Shaping a minibinder for the protein component of bacterial ribonuclease P

A tryptophan stood out on the target, the protein component of bacterial ribonuclease P. It sat on a helix, in a site that also held nonpolar strand residues and many lysines and arginines.

Target sequence: METDGLERFPKEERISKWKEIERVLREGESLRGSFFTLFIRRAERRRFGILTKKIKGGVKRNKLRRRLREIYRKEKKWMEDGIEIVVVVGKEALEKTYWELREEFLGLLKKGGYWKGPS

Starting binder, 72 residues: QEELTEEEIRAMRFLLTLANGFEAEGGIENDPEARRFAAMSPEEIEALKKRFAEVPGGAEKVREFLRRVFGQ

In silico complex, binder last:
């Protein structure tokens, strides 16, 4: 019954305009991790965007994006409502497993007070 | 001296993002503003840089962005 929420990443949750990405980078709380940094801004709606930093190869960039999008899709029900997240992710993330990326992603959300799920 | 506009700030930050090797993907490539900034001529870029150097607080906005986003 709960699987529908885990599988959805609709277009309206995607940040597709530079003005909106720039606003999150400018106004958002910066939560720096080992593999990536989250920029999080409180807003009226939930949205998610990814910026890859200095990663050569479109295949590698797309793989990383798919993994981060999957983490978002599966975990957003446990996040604070009404936040916009931009993930800035570098080459250090390429050699990490999905679970290592998830651990850092959730850890940063908890550190910032944006996590409502299990400890 | 005229203050930096929001558009000038977004343009500079976009250019700094490109200079740091970011890829404009996930729908951003269809954004008219991002496409315009990506197409700026060397002359337009130099004029923008001059604006940030001359306007009080401009250089600080560049340094703050680099530090916040790229850890520089």
């Amino acid at each position: 019954m709960e699987t529908d929420g885990l599988e959805r990443f609709p277009k309206e949750e995607r940040i597709s305009k530079w003005k909106e990405i720039e606003r999150v980078l400018r106004e958002g709380e910066s939560l720096r991790g080992s593999f990536f940094t989250l920029f999080i801004r409180r807003a009226e709606r939930r949205r998610f965007g990814i910026l890859t930093k200095k990663i050569k190869g479109g295949v590698k960039r797309n793989k990383l994006r798919r993994r981060l999008r999957e983490i978002y899709r599966k975990e957003k029900k446990w996040m604070e409502d009404g936040i916009e997240i931009v993930v800035v992710v570098g080459k250090e993330a390429l050699e990490k497993t999905y679970w290592e990326l998830r651990e850092e992603f959730l850890g940063l959300l908890k550190k910032g007070g944006y996590w409502k799920g299990p400890s | 001296q005229e203050e930096l506009t929001e558009e000038e700030i977004r343009a500079m930050r976009f250019l700094l993002t490109l200079a740091n090797g970011f890829e404009a993907e996930g729908g951003i490539e269809n954004d008219p503003e991002a496409r315009r900034f990506a197409a700026m001529s060397p002359e337009e870029i130099e004029a923008l840089k001059k604006r940030f150097a001359e306007v009080p607080g401009g250089a600080e906005k560049v340094r703050e962005f680099l530090r916040r986003v790229f850890g520089q």

All structures and binding outcomes here were predicted by computation, and none was measured. Each candidate was made from the best design so far, the current lead, and compared with it.

Candidate 1 combined Arg13Ile and Gly21Ala, and the predicted effect on binding was a large reduction. In the binder's first helix, Arg13 had formed a salt bridge with target Glu22, while loop residue Gly21 had bonded backbone to backbone with target Lys54. The variant could not be placed reliably. Glycine allows backbone angles that alanine resists, so loop strain was a possible cause, but neither substitution was tested alone.

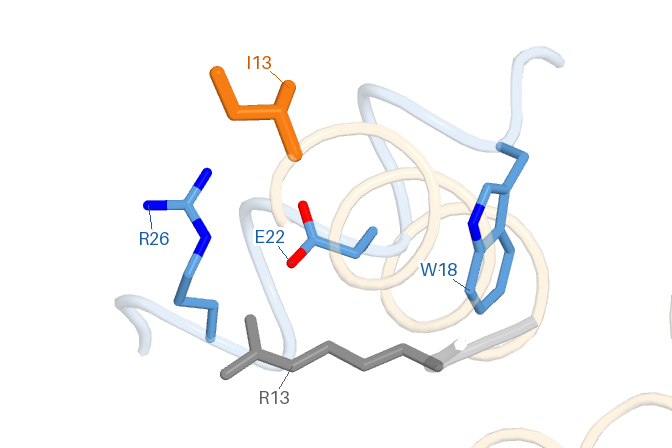
Arg13Ile, with the variant laid onto the earlier pose, showing the old side chain in gray, the new one in orange, and target Trp18, Glu22 and Arg26 in blue. Here and below, any dashes link polar atoms that lie close in one sampled model; the text follows the consensus of the predictions, so the two can differ.

Candidate 2, Arg10Ile, was predicted to leave binding about unchanged. In the first helix, isoleucine lay against target Lys19 and Glu22 as arginine had, and the backbone hydrogen bond to target Trp18 survived. Removing a positive charge beside that lysine brought no evident benefit, and the starting design remained the current lead.

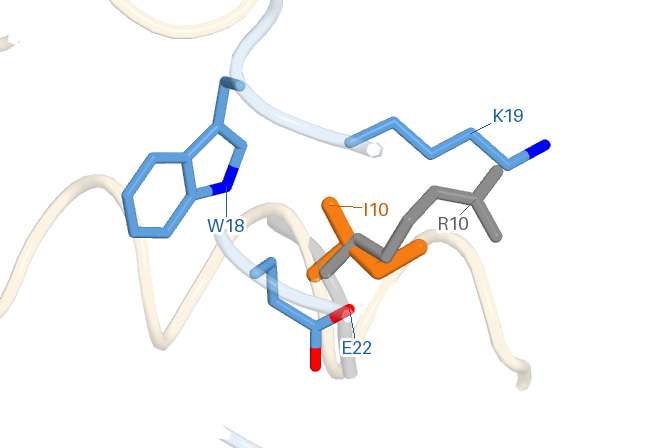
Arg10Ile beside target Trp18, Lys19 and Glu22.

Candidate 3 put Phe14Ile and Glu33Trp in the binder and greatly weakened modelled binding. In the first helix, Ile14 still met target Trp18, though without an aromatic ring. In the second, Glu33 had only grazed the target, and tryptophan found no lasting partner. Binder Arg10 also lost its backbone bond to Trp18. Poorer packing around the target's tryptophan was plausible, but either substitution could have been responsible.

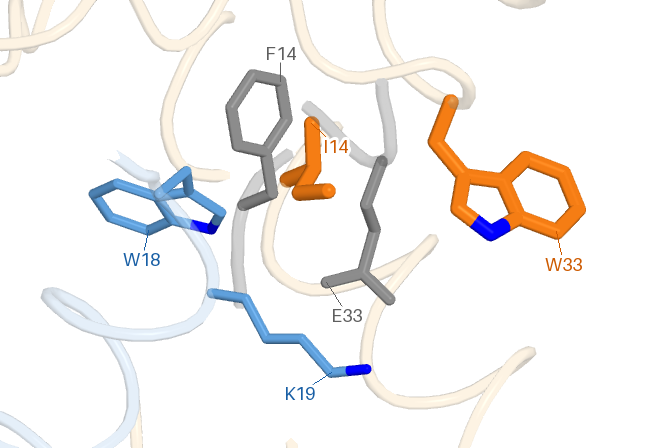
Phe14Ile and Glu33Trp with target Trp18 and Lys19.

For candidate 4, Glu23Tyr with Asp31Leu, the computed call was that binding went sharply down. On the binder's strand, Tyr23 kept the contact with target Arg61 and added hydrogen bonds to target Thr52. In the following loop, Asp31 had rested against target Lys17 and bonded to the backbone of Trp18, whereas leucine merely brushed that region. The lost polar contact may have outweighed the new bonds.

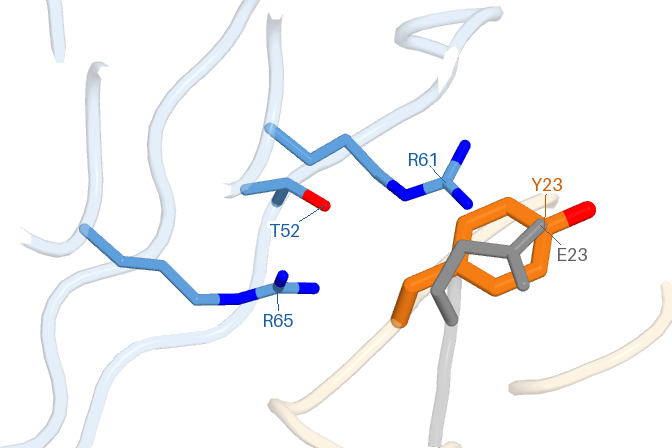
Glu23Tyr with target Thr52, Arg61 and Arg65.

The predicted effect of Glu25Asp, candidate 5, was an improvement in binding. Glutamate in this binder loop had scarcely reached target Arg65. Aspartate formed a salt bridge with target Arg69, and its backbone paired with that of target Ile50. Since the charge was the same, the shorter side chain probably fitted this basic patch better. This candidate became the current lead.

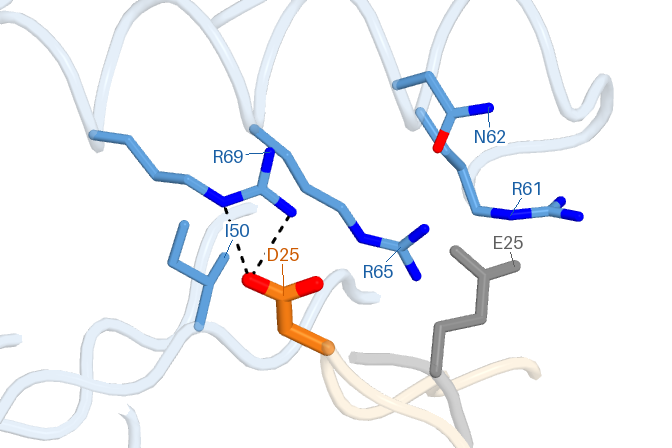
Glu25Asp among target Ile50, Arg61, Arg65 and Arg69.

Candidate 6, Phe14Asp with Phe22Ile, was expected to weaken binding severely. Binder Phe14 had leaned on target Trp18, and Phe22, on the binder's strand, had covered target Leu51, Lys53 and Val88. No dependable pose emerged, so the new contacts were unknown. Putting a charge and a smaller side chain in place of these rings might have spoiled packing at either site.

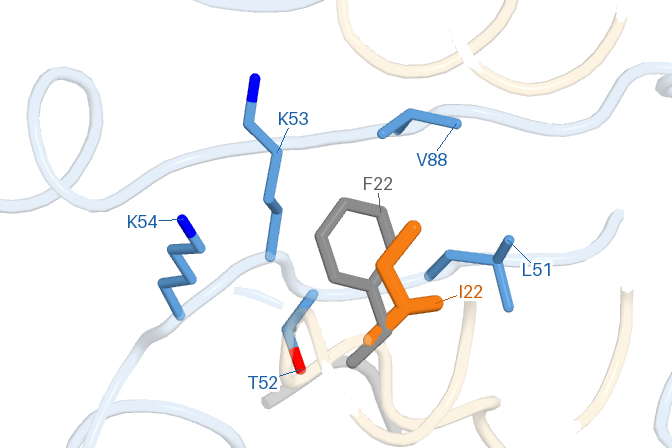
Phe22Ile with target Leu51, Lys53 and Val88.

Candidate 7 placed Phe14Ile and Phe22Leu in the binder and greatly weakened predicted binding. Ile14 still touched target Trp18, and Leu22 kept target Leu51 and Lys53 but no longer reached Val88. Binder Arg10 again lost its backbone bond. Nonpolar character alone seemed insufficient at one or both positions, where the size and shape of a ring may have mattered.

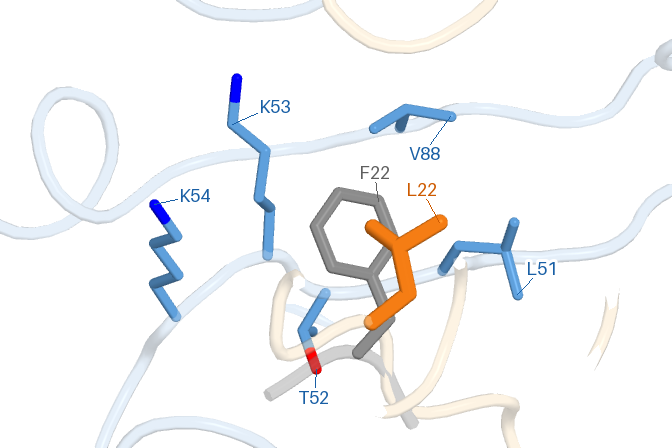
Phe22Leu with target Leu51, Lys53 and Val88.

The call for candidate 8, Asp31Glu with Arg68Gln, was that modelled binding fell steeply. Glu31 preserved the aspartate's contacts and added a bond to the backbone of target Lys19. In the binder's fourth helix, Arg68 had bonded to the backbones of target Leu25 and Gly28 and lain against Phe39. Glutamine gave these up, bonding through its own backbone to target Arg32. The visible losses were at position 68, but the longer acid could also have carried a cost.

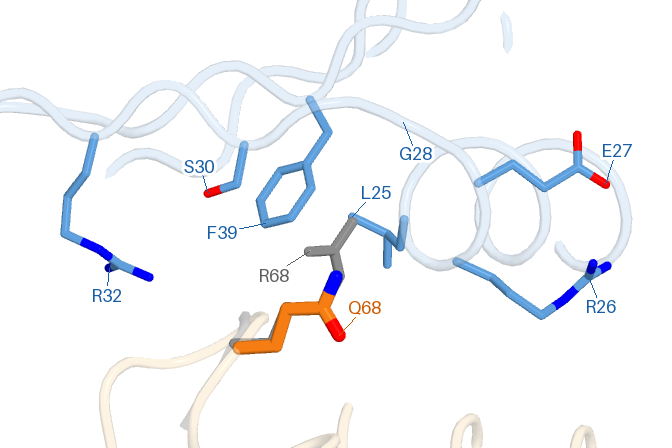
Arg68Gln with target Leu25, Gly28, Arg32 and Phe39.

The effect of Asp31Leu alone, candidate 9, was a large reduction in predicted binding. Leucine stayed against target Lys17 but could not hydrogen-bond to the backbone of target Trp18. With no accompanying substitution, this suggested that the aspartate's polar contact mattered, and that its loss could have accounted for candidate 4.

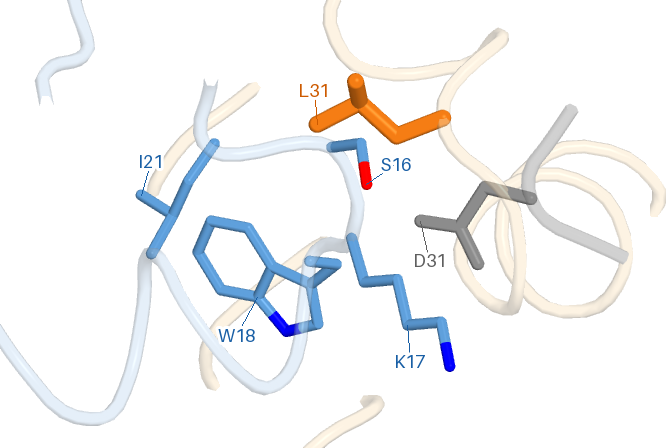
Asp31Leu, with the old binder laid onto the new pose, near target Ser16, Lys17, Trp18 and Ile21.

Candidate 10, Phe22Tyr with Ala59Leu, was predicted to strengthen binding. Tyrosine retained the ring's contacts with target Leu51, Lys53 and Val88 and added Thr52, while binder Asp25 settled against target Ile50. Position 59, in the binder's fourth helix, had no persistent target contact before or after. Tyrosine was thus the likelier contributor, although leucine could have acted through the fold. Both were carried into the current lead.

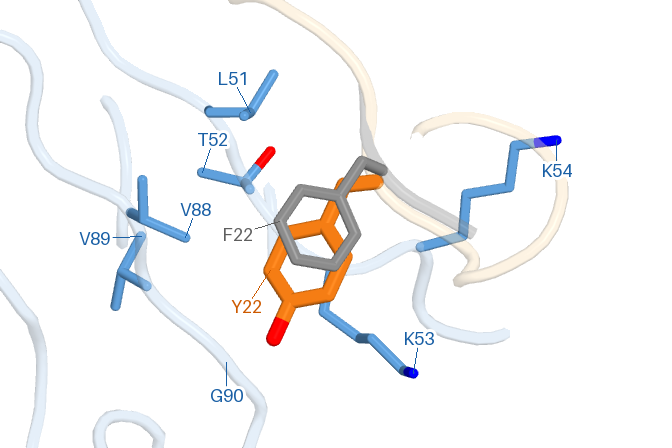
Phe22Tyr with target Leu51, Thr52, Lys53 and Val88.

Candidate 11 introduced Tyr22Phe and Ala24Val into the binder's strand and weakened computed binding. Phenylalanine gave up target Thr52. Alanine had offered a backbone bond to target Arg65, whereas valine instead nestled among target Ser16, Trp18, Ile21 and Leu51. Binder Thr17 also lost touch with Leu51. The added packing did not yield a better design, and this pair alone could not show which substitution was costly.

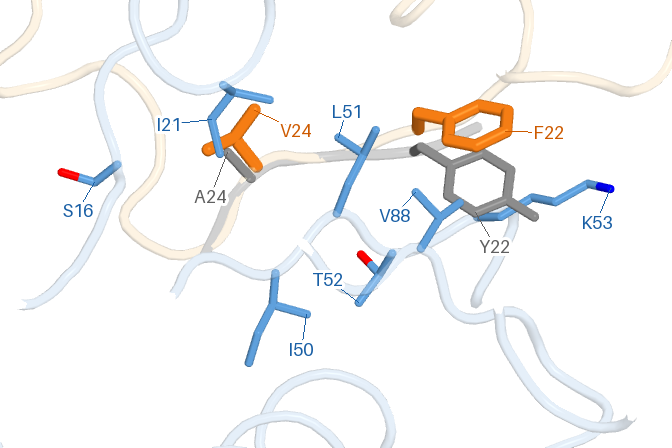
Tyr22Phe and Ala24Val with target Ser16, Ile21, Leu51, Thr52 and Val88.

For candidate 12, Gly27Glu with Arg67Ile, the prediction was that binding went down. Loop residue Gly27 had skimmed target Ser16, while glutamate met it fully and formed a salt bridge with target Arg14. In the fourth helix, isoleucine lost the arginine's faint contact with target Arg32. Elsewhere, binder Glu23 lost a salt bridge to target Arg61, so the new charge pair may have come at the expense of existing contacts.

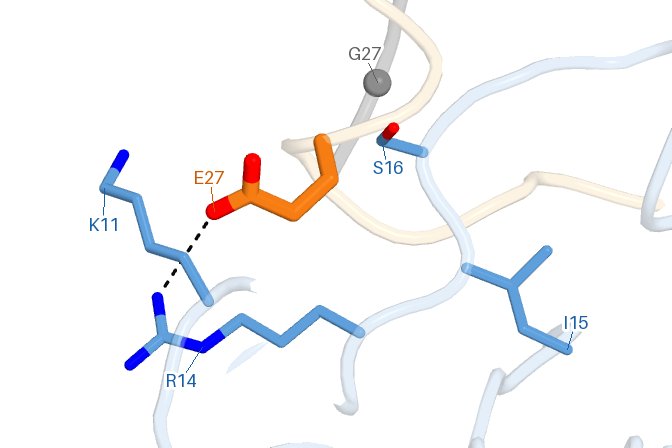
Gly27Glu, with the old binder laid onto the new pose, near target Lys11, Arg14, Ile15 and Ser16.

The modelled effect of Arg13Lys with Ala24Val, candidate 13, was an improvement in binding. Lysine kept the arginine's salt bridge to target Glu22 and remained near the like charge of target Arg26. Valine tucked against target Ser16, Trp18 and Ile21, this time retaining the backbone bond to Arg65. Filling that space was a plausible source of the gain, and the contrast with candidate 11 hinted that losing tyrosine had hurt there. Both substitutions joined the current lead.

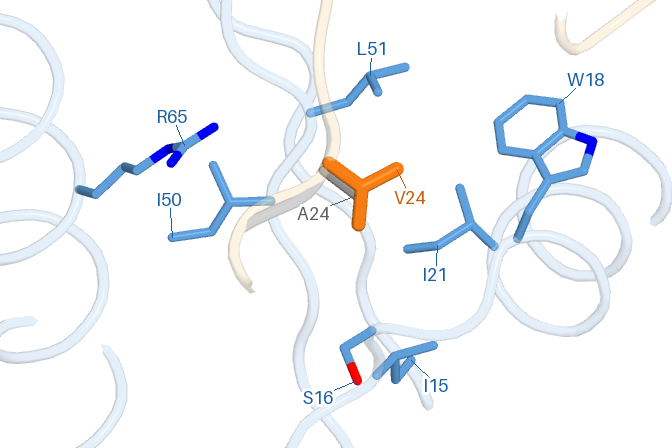
Ala24Val among target Ser16, Trp18, Ile21 and Arg65.

Candidate 14, Asn30Lys, was computed to weaken binding. Asparagine in this binder loop had made only glancing contact with target Lys17, and lysine made no stable contact. Binder Thr17, Asn20 and Tyr22 lost interactions while Glu23 and Val24 gained others. Repulsion from the basic surface was conceivable, but the contacts gave no clear explanation.

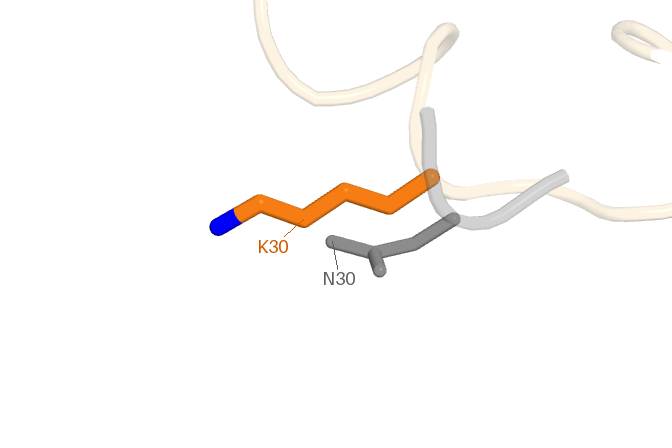
Asn30Lys, with no target residue near enough to be drawn.

Candidate 15 made the single substitution Val24Ala in the binder and weakened predicted binding. Valine's close fit against target Ser16, Trp18 and Ile21 gave way to marginal contacts, and the backbone bond to target Arg65 disappeared. This reversal isolated position 24 and supported a real contribution from valine in the model, probably because its branched side chain filled space that a methyl group could not.

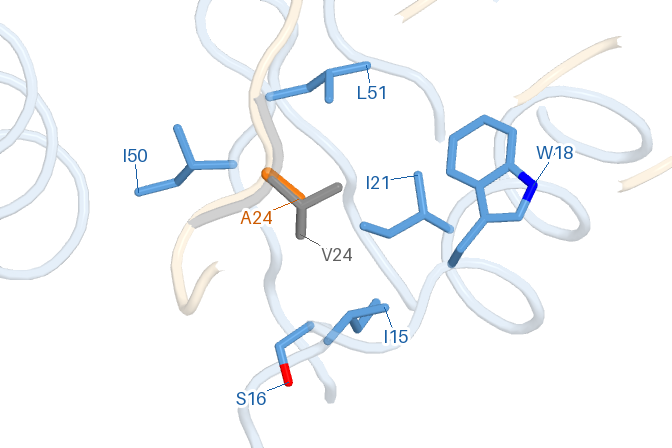
Val24Ala among target Ser16, Trp18, Ile21 and Leu51.

The call for candidate 16, Lys13Phe with Arg68Thr, was that expected binding stayed about flat. Phenylalanine touched target Glu22 without the salt bridge. Threonine kept the backbone bond to target Arg32 but lost the arginine's contacts with target Leu25, Arg26, Gly28 and Phe39. Perhaps in compensation, binder Glu6 formed a salt bridge with target Arg26 and binder Phe65 regained target Leu25. Neither positive side chain appeared indispensable, which cautioned against blaming candidates 1 and 8 simply on their lost arginines. The current lead was retained.

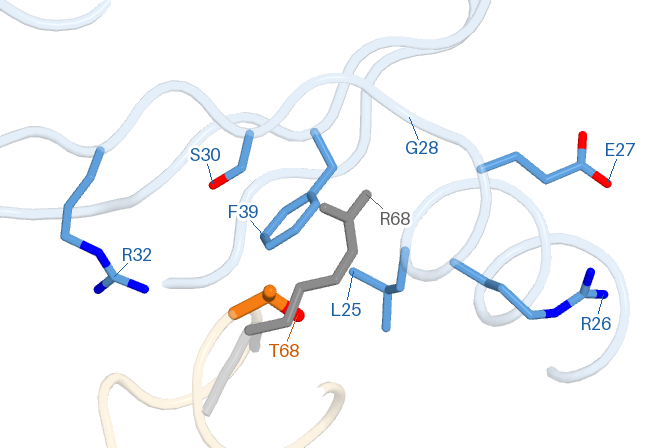
Arg68Thr with target Leu25, Arg26, Gly28, Arg32 and Phe39.

The best design overall was candidate 13, carrying Arg13Lys, Phe22Tyr, Ala24Val, Glu25Asp and Ala59Leu. Its predicted binding was far better than that of the start, and its interface was modelled with confidence.

Final binder: QEELTEEEIRAMKFLLTLANGYEVDGGIENDPEARRFAAMSPEEIEALKKRFAEVPGGLEKVREFLRRVFGQ

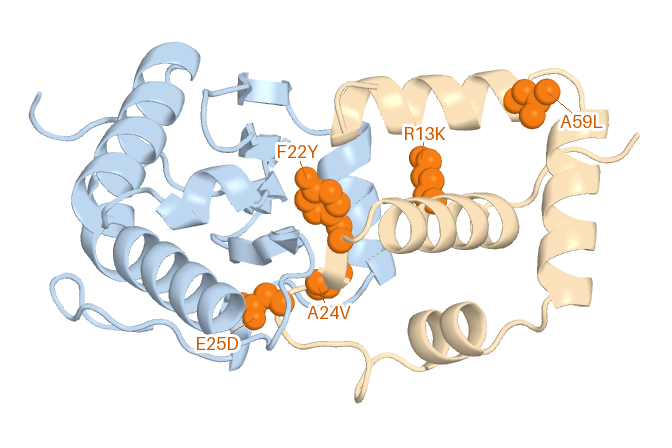
The whole final complex, with the target in pale blue, the binder in pale orange and the side chains that differ from the start as orange spheres.

The predictions favored a binder whose short strand and flanking loops paired with the target backbone at Ile50, Thr52 and Lys54. Along that binder segment they favored an aromatic ring at 22, probably best as tyrosine, valine at 24 against target Trp18 and Ile21, and aspartate at 25 facing target Arg65 and Arg69. Target Trp18 was best served by binder Asp31 bonding to its backbone and, less certainly, binder Phe14 packing against it. Binder positions 10, 13 and 68 tolerated some change.

The clearest things to avoid in the binder were leucine at 31, lysine at 30 and a return to alanine at 24. On the evidence of paired substitutions only, the predictions also favored keeping Gly21 and avoiding nonaromatic side chains at 14 and 22.